Interviewer: The target is the VHS domain of probable ADP-ribosylation factor-binding protein C1F3.05 from Schizosaccharomyces pombe.

Target sequence: ATDQFNLEPNLALNIEIADLINEKKGNTPREAALLILKRVNSANPTVSYLALHLLDICVKNCGYPFHFQIASEEFLNGFVSRFPNHPISRMNKIQSKMLEMLEEWNYMLCKNNRHREDFSRIHDIRELMAFRGYKFP

Starting minibinder sequence: NNKKMTLEDLKEALKKAEKLDTQKEKIKAMREAFAEYIKSLKESGAPNKASKVSAQMEIVLDFLEKLDLEFTEKQIDSFIKNLQ

Modelled complex:
Amino acid sequence: ATDQFNLEPNLALNIEIADLINEKKGNTPREAALLILKRVNSANPTVSYLALHLLDICVKNCGYPFHFQIASEEFLNGFVSRFPNHPISRMNKIQSKMLEMLEEWNYMLCKNNRHREDFSRIHDIRELMAFRGYKFP
Amino acid sequence: NNKKMTLEDLKEALKKAEKLDTQKEKIKAMREAFAEYIKSLKESGAPNKASKVSAQMEIVLDFLEKLDLEFTEKQIDSFIKNLQ
């Protein structure tokens, strides 16, 4: 009840942020991806949760330059950096959402995209996490 | 002067800050407006909402400050609508 209401992401704002990222050229897609990642990895779970939803909207609404950054070694290593080498305990809400998103990116960018070779690291990381024993939602 | 900052007060403060001359001035004014609103929420017994507003502020101001992106009335309106 109250948890549901208090955790509602600002979808309209997130879409507008994605649009602002798309309007910029140069290093903005890279800088935005890494900035979002920093907040996804925040010790404050409210910050992490909201940043993760922002990331989700950006992947869905931004173009190839942003997607290319999501597939980078730097981004993907950071994205899974807080997962132990083996599952130790039941995944929390944020971890579950992160694995859900990784699975979705694998499907969206690696299998249903003519530029799928640029995104192979996403598949590799997804397979590594499965090998380590993580169960995808 | 009442000491309780309302959501409408926050909205007006953010719109006023957006009109300042430099990005540094805008960011400083926005941080001050958010800090006062967050304080008012805590004092009025809404710590969960204060926490959410604080988290959203951190994310938004990162983008304005570090990516030199411009938040206009449209983005401010979207931000405020979600806090209602």

Every structure and outcome here is a computer prediction, with nothing measured in a lab.

How does the first mutant, with binder changes E58Y and F63L, fare?

Designer: E58 forms a salt bridge with target R39, and F63 sits against target I17, I21, A32, I36 and L54. The mutant is predicted to bind better and becomes the parent. Y58 hydrogen-bonds to R39 and lies against it and target V47, while L63 touches target L35 and I36. Tyrosine may suit this partly polar, partly greasy spot, but neither change can be credited alone.

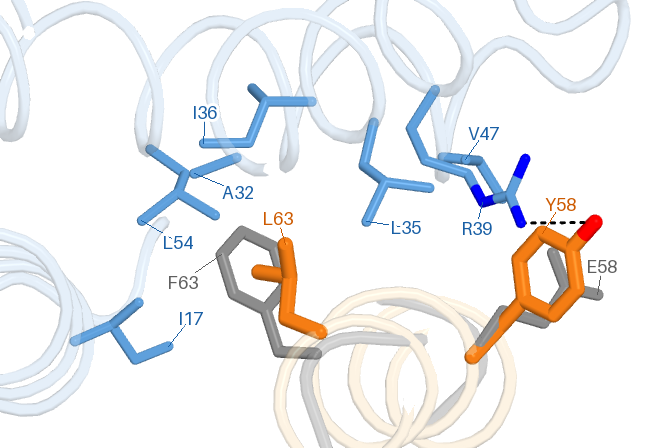
E58Y and F63L near target L35, I36, R39 and V47, with old side chains gray, new ones orange and target residues blue. Only one of the repeated predictions is pictured each time, with dashes for its possible hydrogen bonds; a bond that most other predictions lack is treated as absent in the text.

Interviewer: What about N82R, in the binder's helix 4?

Designer: N82 rests on target N10. The change is predicted to be harmless, and the parent stays. Arginine keeps that contact and adds a salt bridge to target E8, perhaps worth little because water competes for both charges.

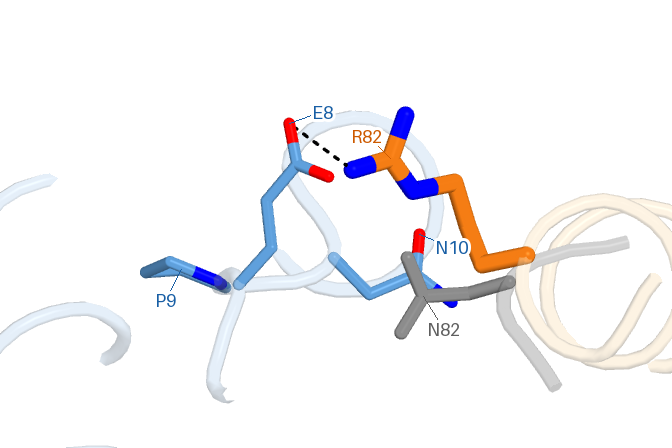
N82R beside target E8, P9 and N10.

Interviewer: And K52E with N82L?

Designer: K52, in helix 3, touches target L7 and hydrogen-bonds to the backbone of target E8, while N82 meets target N10. Predicted binding is about the same, so neither change is kept. E52 still touches L7 and L82 still touches N10, suggesting that the lost hydrogen bond is dispensable.

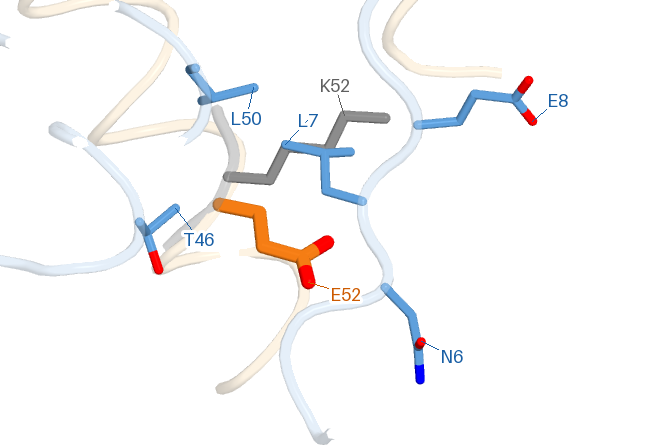
K52E near target L7, E8 and L50.

Interviewer: What does Q75H do?

Designer: Q75, in helix 4, lies against target E16 and L20. This change is predicted to be helpful and joins the parent. Histidine touches the same residues. Its flat ring may fit them more snugly, but the contacts don't explain the gain.

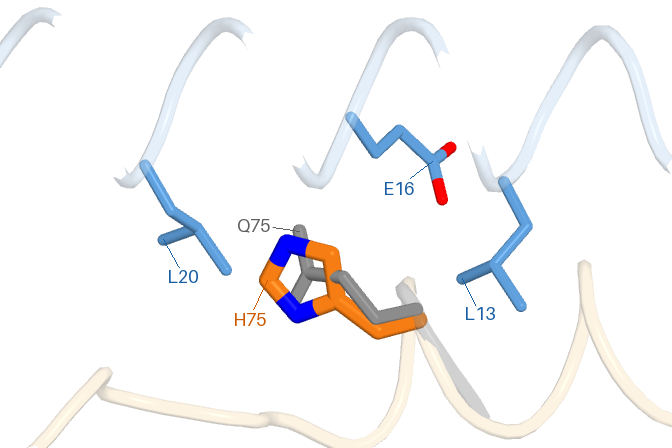
Q75H facing target L13, E16 and L20.

Interviewer: How about K52F with F79I?

Designer: K52 bonds to the backbone of target E8, and F79 leans on target L13. The mutant is predicted to bind about as well as the parent, which stays. F52 spreads over target L7, E8 and L50, and I79 retains L13. The added packing may simply offset what is lost.

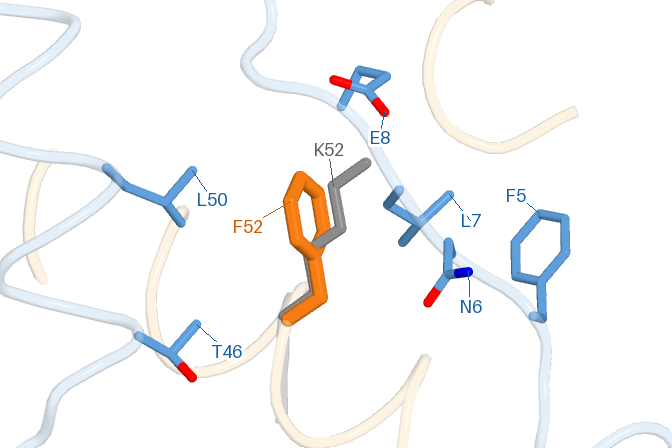
K52F among target L7, E8, T46 and L50.

Interviewer: And D62E with S78T?

Designer: D62 in helix 3 forms a salt bridge with target R39. S78 in helix 4 touches target L13, hydrogen-bonds to target E16 and has a backbone hydrogen bond with target N10. The pair is predicted to be harmless and is not adopted. Those interactions survive, while E62 adds target L35 and T78 nestles against target A12 and E16. Contacts lost at binder I59, V60 and L63 may cancel any benefit.

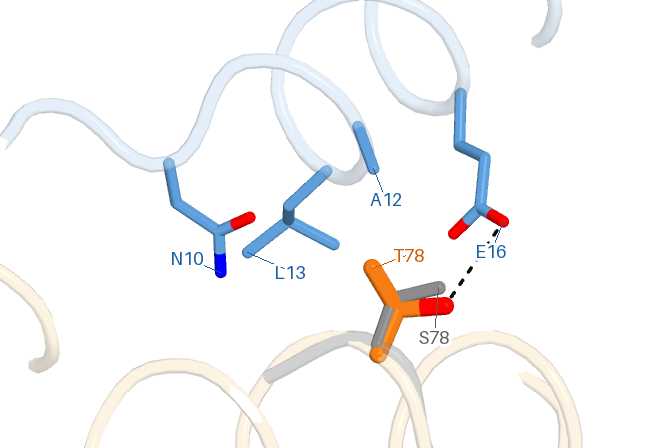
S78T, from the double mutant, beside target N10, A12, L13 and E16.

Interviewer: What happens with S78T alone?

Designer: The serine starts with the same target partners, N10, L13 and E16. Predicted binding hardly moves, and the parent stands. Threonine keeps the hydroxyl bond and again adds packing on target A12 and E16, so its extra methyl seems to fit without contributing much.

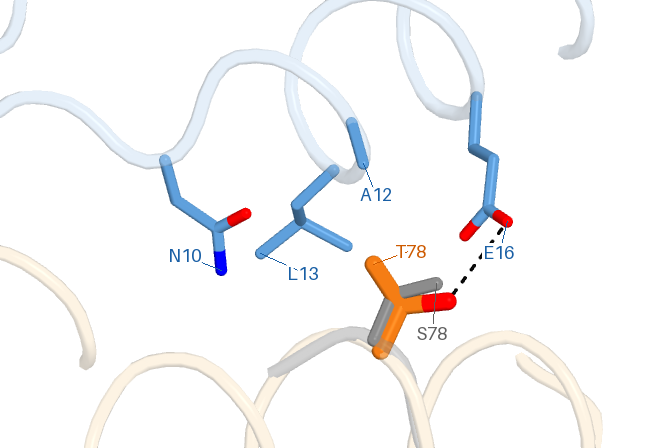
S78T alone, with target N10, A12, L13 and E16.

Interviewer: And K52F, D62E and S78T together?

Designer: On the target, K52 engages the E8 backbone, D62 pairs with R39, and S78 meets N10, L13 and E16. This mutant is predicted to bind slightly better, and all three changes carry forward. F52 covers target L7, E8 and L50, E62 adds target L35 while keeping its salt bridge, and T78 adds packing on target A12 and E16. None helped in earlier mutants, so small packing gains may be adding up.

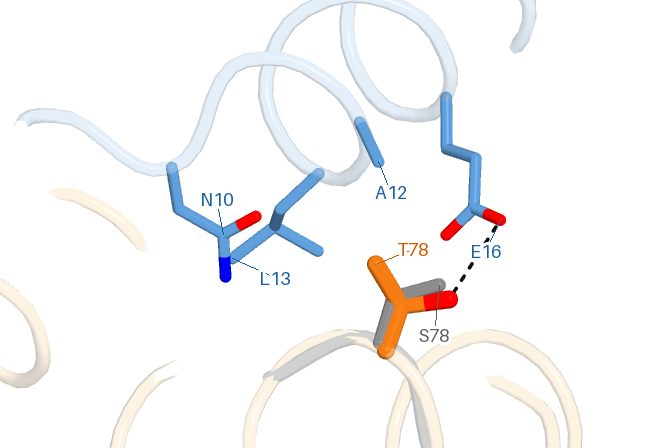
S78T, from the triple mutant, against target N10, A12, L13 and E16.

Interviewer: What about S51N with F79V?

Designer: S51 only grazes target T46, and F79 rests on target L13. These changes are predicted to be harmless, but are not kept. N51 hydrogen-bonds to T46 and valine still reaches L13, so position 79 apparently needs no ring.

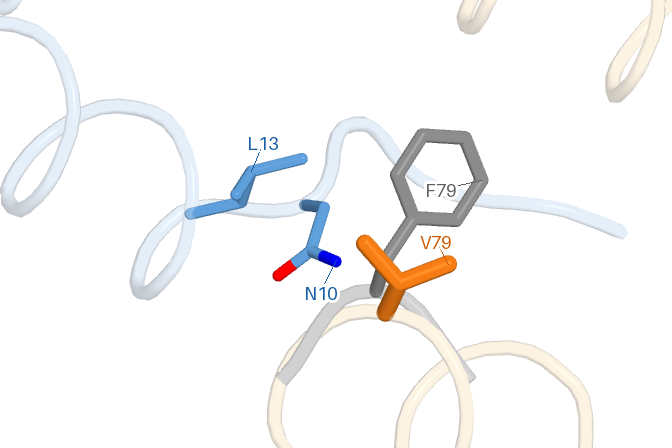
F79V next to target N10 and L13.

Interviewer: How does T78W fare?

Designer: T78 fits against target A12, L13 and E16, with hydrogen bonds to target E16 and N10. The mutant is predicted to bind worse and is dropped. Tryptophan keeps N10, A12 and L13 but loses E16, and binder H75 loses target L20. The missing hydroxyl, the added bulk or both are likely responsible.

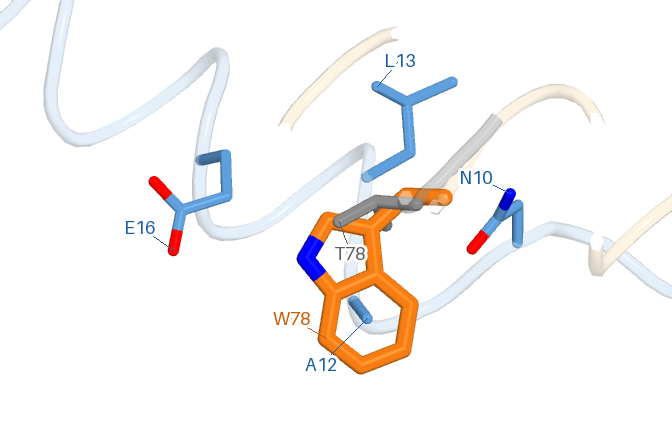
T78W beside target N10, A12, L13 and E16.

Interviewer: And F52Y, Q56L and E62A?

Designer: F52 covers target L7, E8 and L50, Q56 also touches L50, and E62 meets target L35 and R39. The combination is predicted to be harmful, so the parent stays. Y52 hydrogen-bonds to the E8 backbone and L56 keeps L50, but A62 retains only L35. Losing the R39 salt bridge is a plausible cause, though the other changes could contribute.

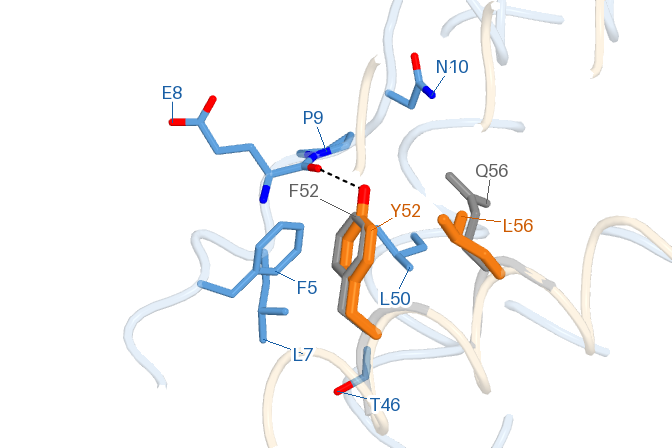
F52Y and Q56L near target F5, L7, E8 and L50.

Interviewer: What do A46H and N48H do?

Designer: A46, in a binder loop, brushes target D3, while N48 in helix 3 touches D3 and makes a backbone hydrogen bond with it. Binding is predicted to be essentially unchanged, and neither is retained. The histidines reproduce those contacts, suggesting that side-chain identity matters little here.

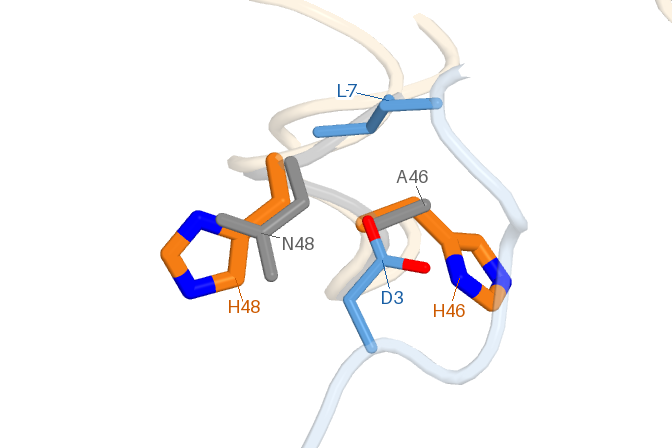
A46H and N48H near target D3 and L7.

Interviewer: How about N48K with Y58M?

Designer: N48 holds target D3, and Y58 lies on target R39 and V47, hydrogen-bonding to the arginine. The pair is predicted to be harmless, leaving the parent in place. K48 switches to target Q4, and M58 keeps the packing without the hydrogen bond. Packing may be what counts at 58, though a new salt bridge from binder E62 to target K38 could be compensating.

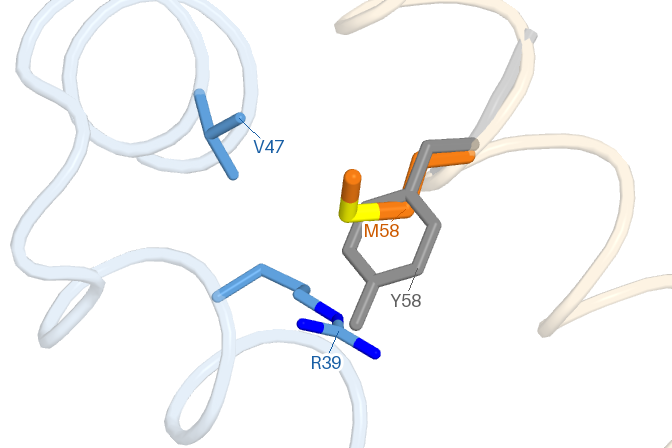
Y58M against target R39 and V47.

Interviewer: And N48K with N82S?

Designer: N48 contacts target D3, and N82 target N10. Predicted binding stays level, so the parent remains. K48 now just skims target L7, while S82 touches target N10 and L13. Both positions appear forgiving.

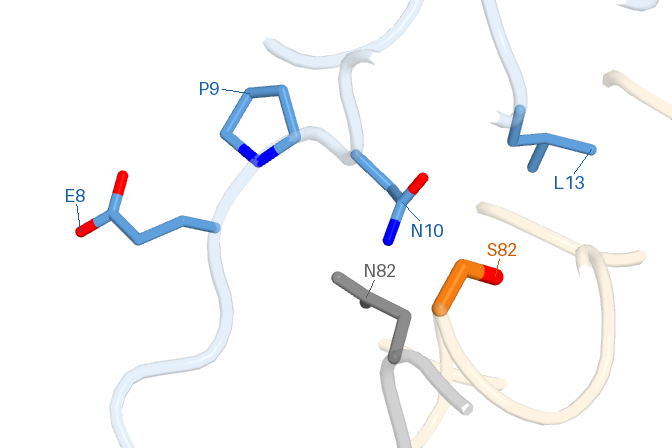
N82S near target E8, P9, N10 and L13.

Interviewer: What about T78S with F79I?

Designer: T78 engages target N10, A12, L13 and E16, and F79 shares L13. The mutant is predicted to bind much like the parent and is set aside. Serine gives up some packing but keeps both hydrogen bonds, and isoleucine keeps L13. This fits a small hydroxyl-bearing residue being the main need at 78.

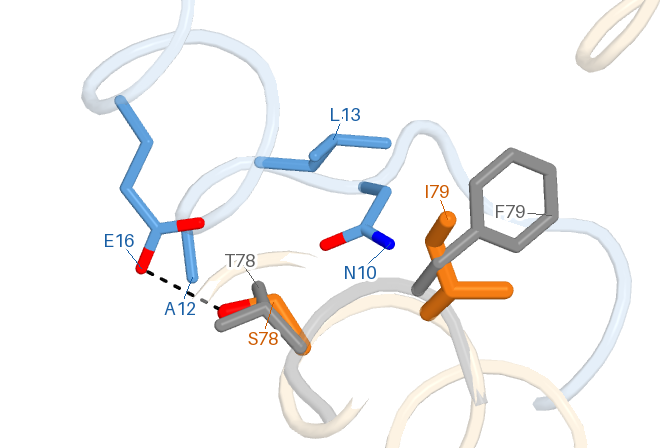
T78S and F79I facing target N10, A12, L13 and E16.

Interviewer: How do L69R and T78N fare?

Designer: L69, in the loop between helices 3 and 4, lies on target L20 and K24, while T78 meets target N10, A12, L13 and E16. This mutant is predicted to bind far worse and is discarded. R69 keeps L20 but trades K24 for a salt bridge with target E23. N78 retains only the backbone bond with N10. Losing E16 echoes T78W, but placing a charge at 69 may also be costly.

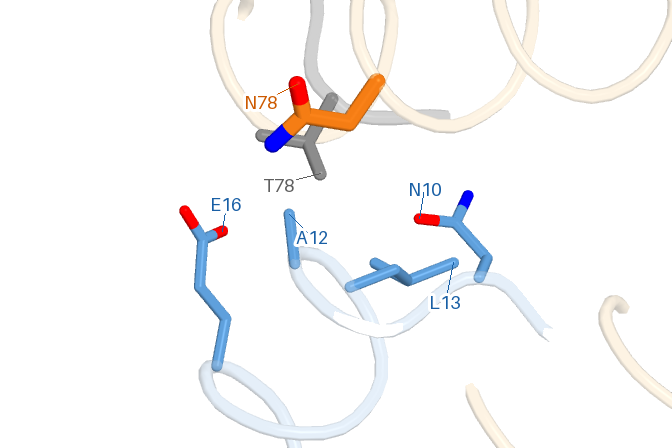
T78N beside target N10, A12, L13 and E16.

Interviewer: And F52K with K74N?

Designer: F52 sits on target L7, E8 and L50, and K74 has only a faint contact with target E16. Together the changes are predicted to be harmful, and neither is kept. K52 shifts to target F5, L7 and T46, while N74 has no stable partner. Reduced cover of L50 may matter, but lysine at 52 did about as well earlier, so removing the positive charge near E16 is also a candidate.

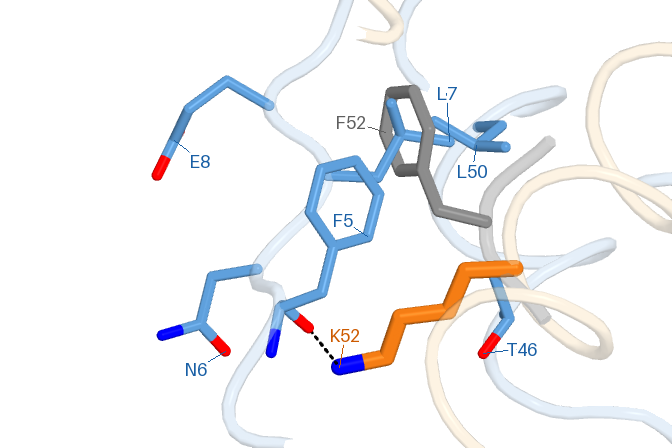
F52K among target F5, L7, E8, T46 and L50.

Interviewer: What about V60P with N82Y?

Designer: V60, within helix 3, lightly touches target L13 and I17, and N82 meets target N10. The mutant is predicted to bind worse, so the parent stays. P60 presses on L13 and I17, and Y82 spreads across target E8, P9 and N10, yet binder F52 and I59 lose target L50. Proline lacks the backbone NH a helix needs and probably distorts it, though its effect isn't isolated.

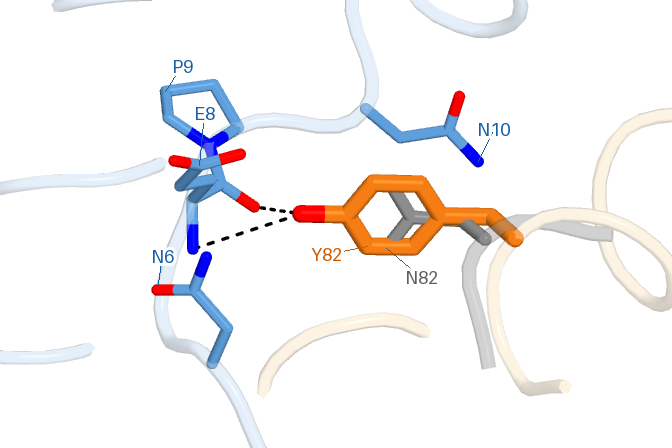
N82Y alongside target E8, P9 and N10.

Interviewer: Which design comes out best overall?

Designer: The parent carrying K52F, E58Y, D62E, F63L, Q75H and S78T. It is predicted to bind far better than the start, with a confidently modelled interface.

Its sequence: NNKKMTLEDLKEALKKAEKLDTQKEKIKAMREAFAEYIKSLKESGAPNKASFVSAQMYIVLELLEKLDLEFTEKHIDTFIKNLQ

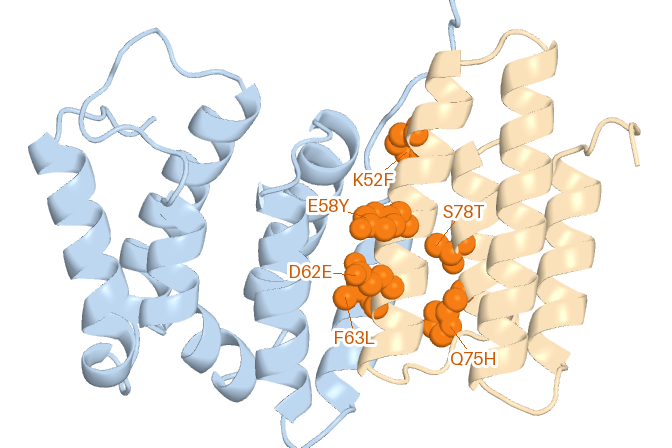
The final complex, with the target pale blue, the binder pale orange and side chains that differ from the start as orange spheres.

Interviewer: What does this target want from a binder?

Designer: The predictions favor a largely nonpolar face on helix 3, with F52, A55, I59, L63 and L67 covering target L7, V47, L50, L35 and A32. Around target R39, they favor a side chain that can pack at 58, such as tyrosine or methionine, and an acid at 62. In the following loop, L69 and F71 cover target L20 and L13. On helix 4, they favor histidine at 75 against target E16 and L20, threonine or serine at 78 to bond with E16, and a hydrophobic residue, not necessarily aromatic, at 79.

Extra contacts from binder positions 48, 51 and 82 bring little predicted gain. The clearest thing to avoid is replacing the small hydroxyl side chain at 78 with a bulky one. Less certainly, since these came with other changes, the predictions disfavor proline within helix 3, arginine at 69 and removing the acid at 62.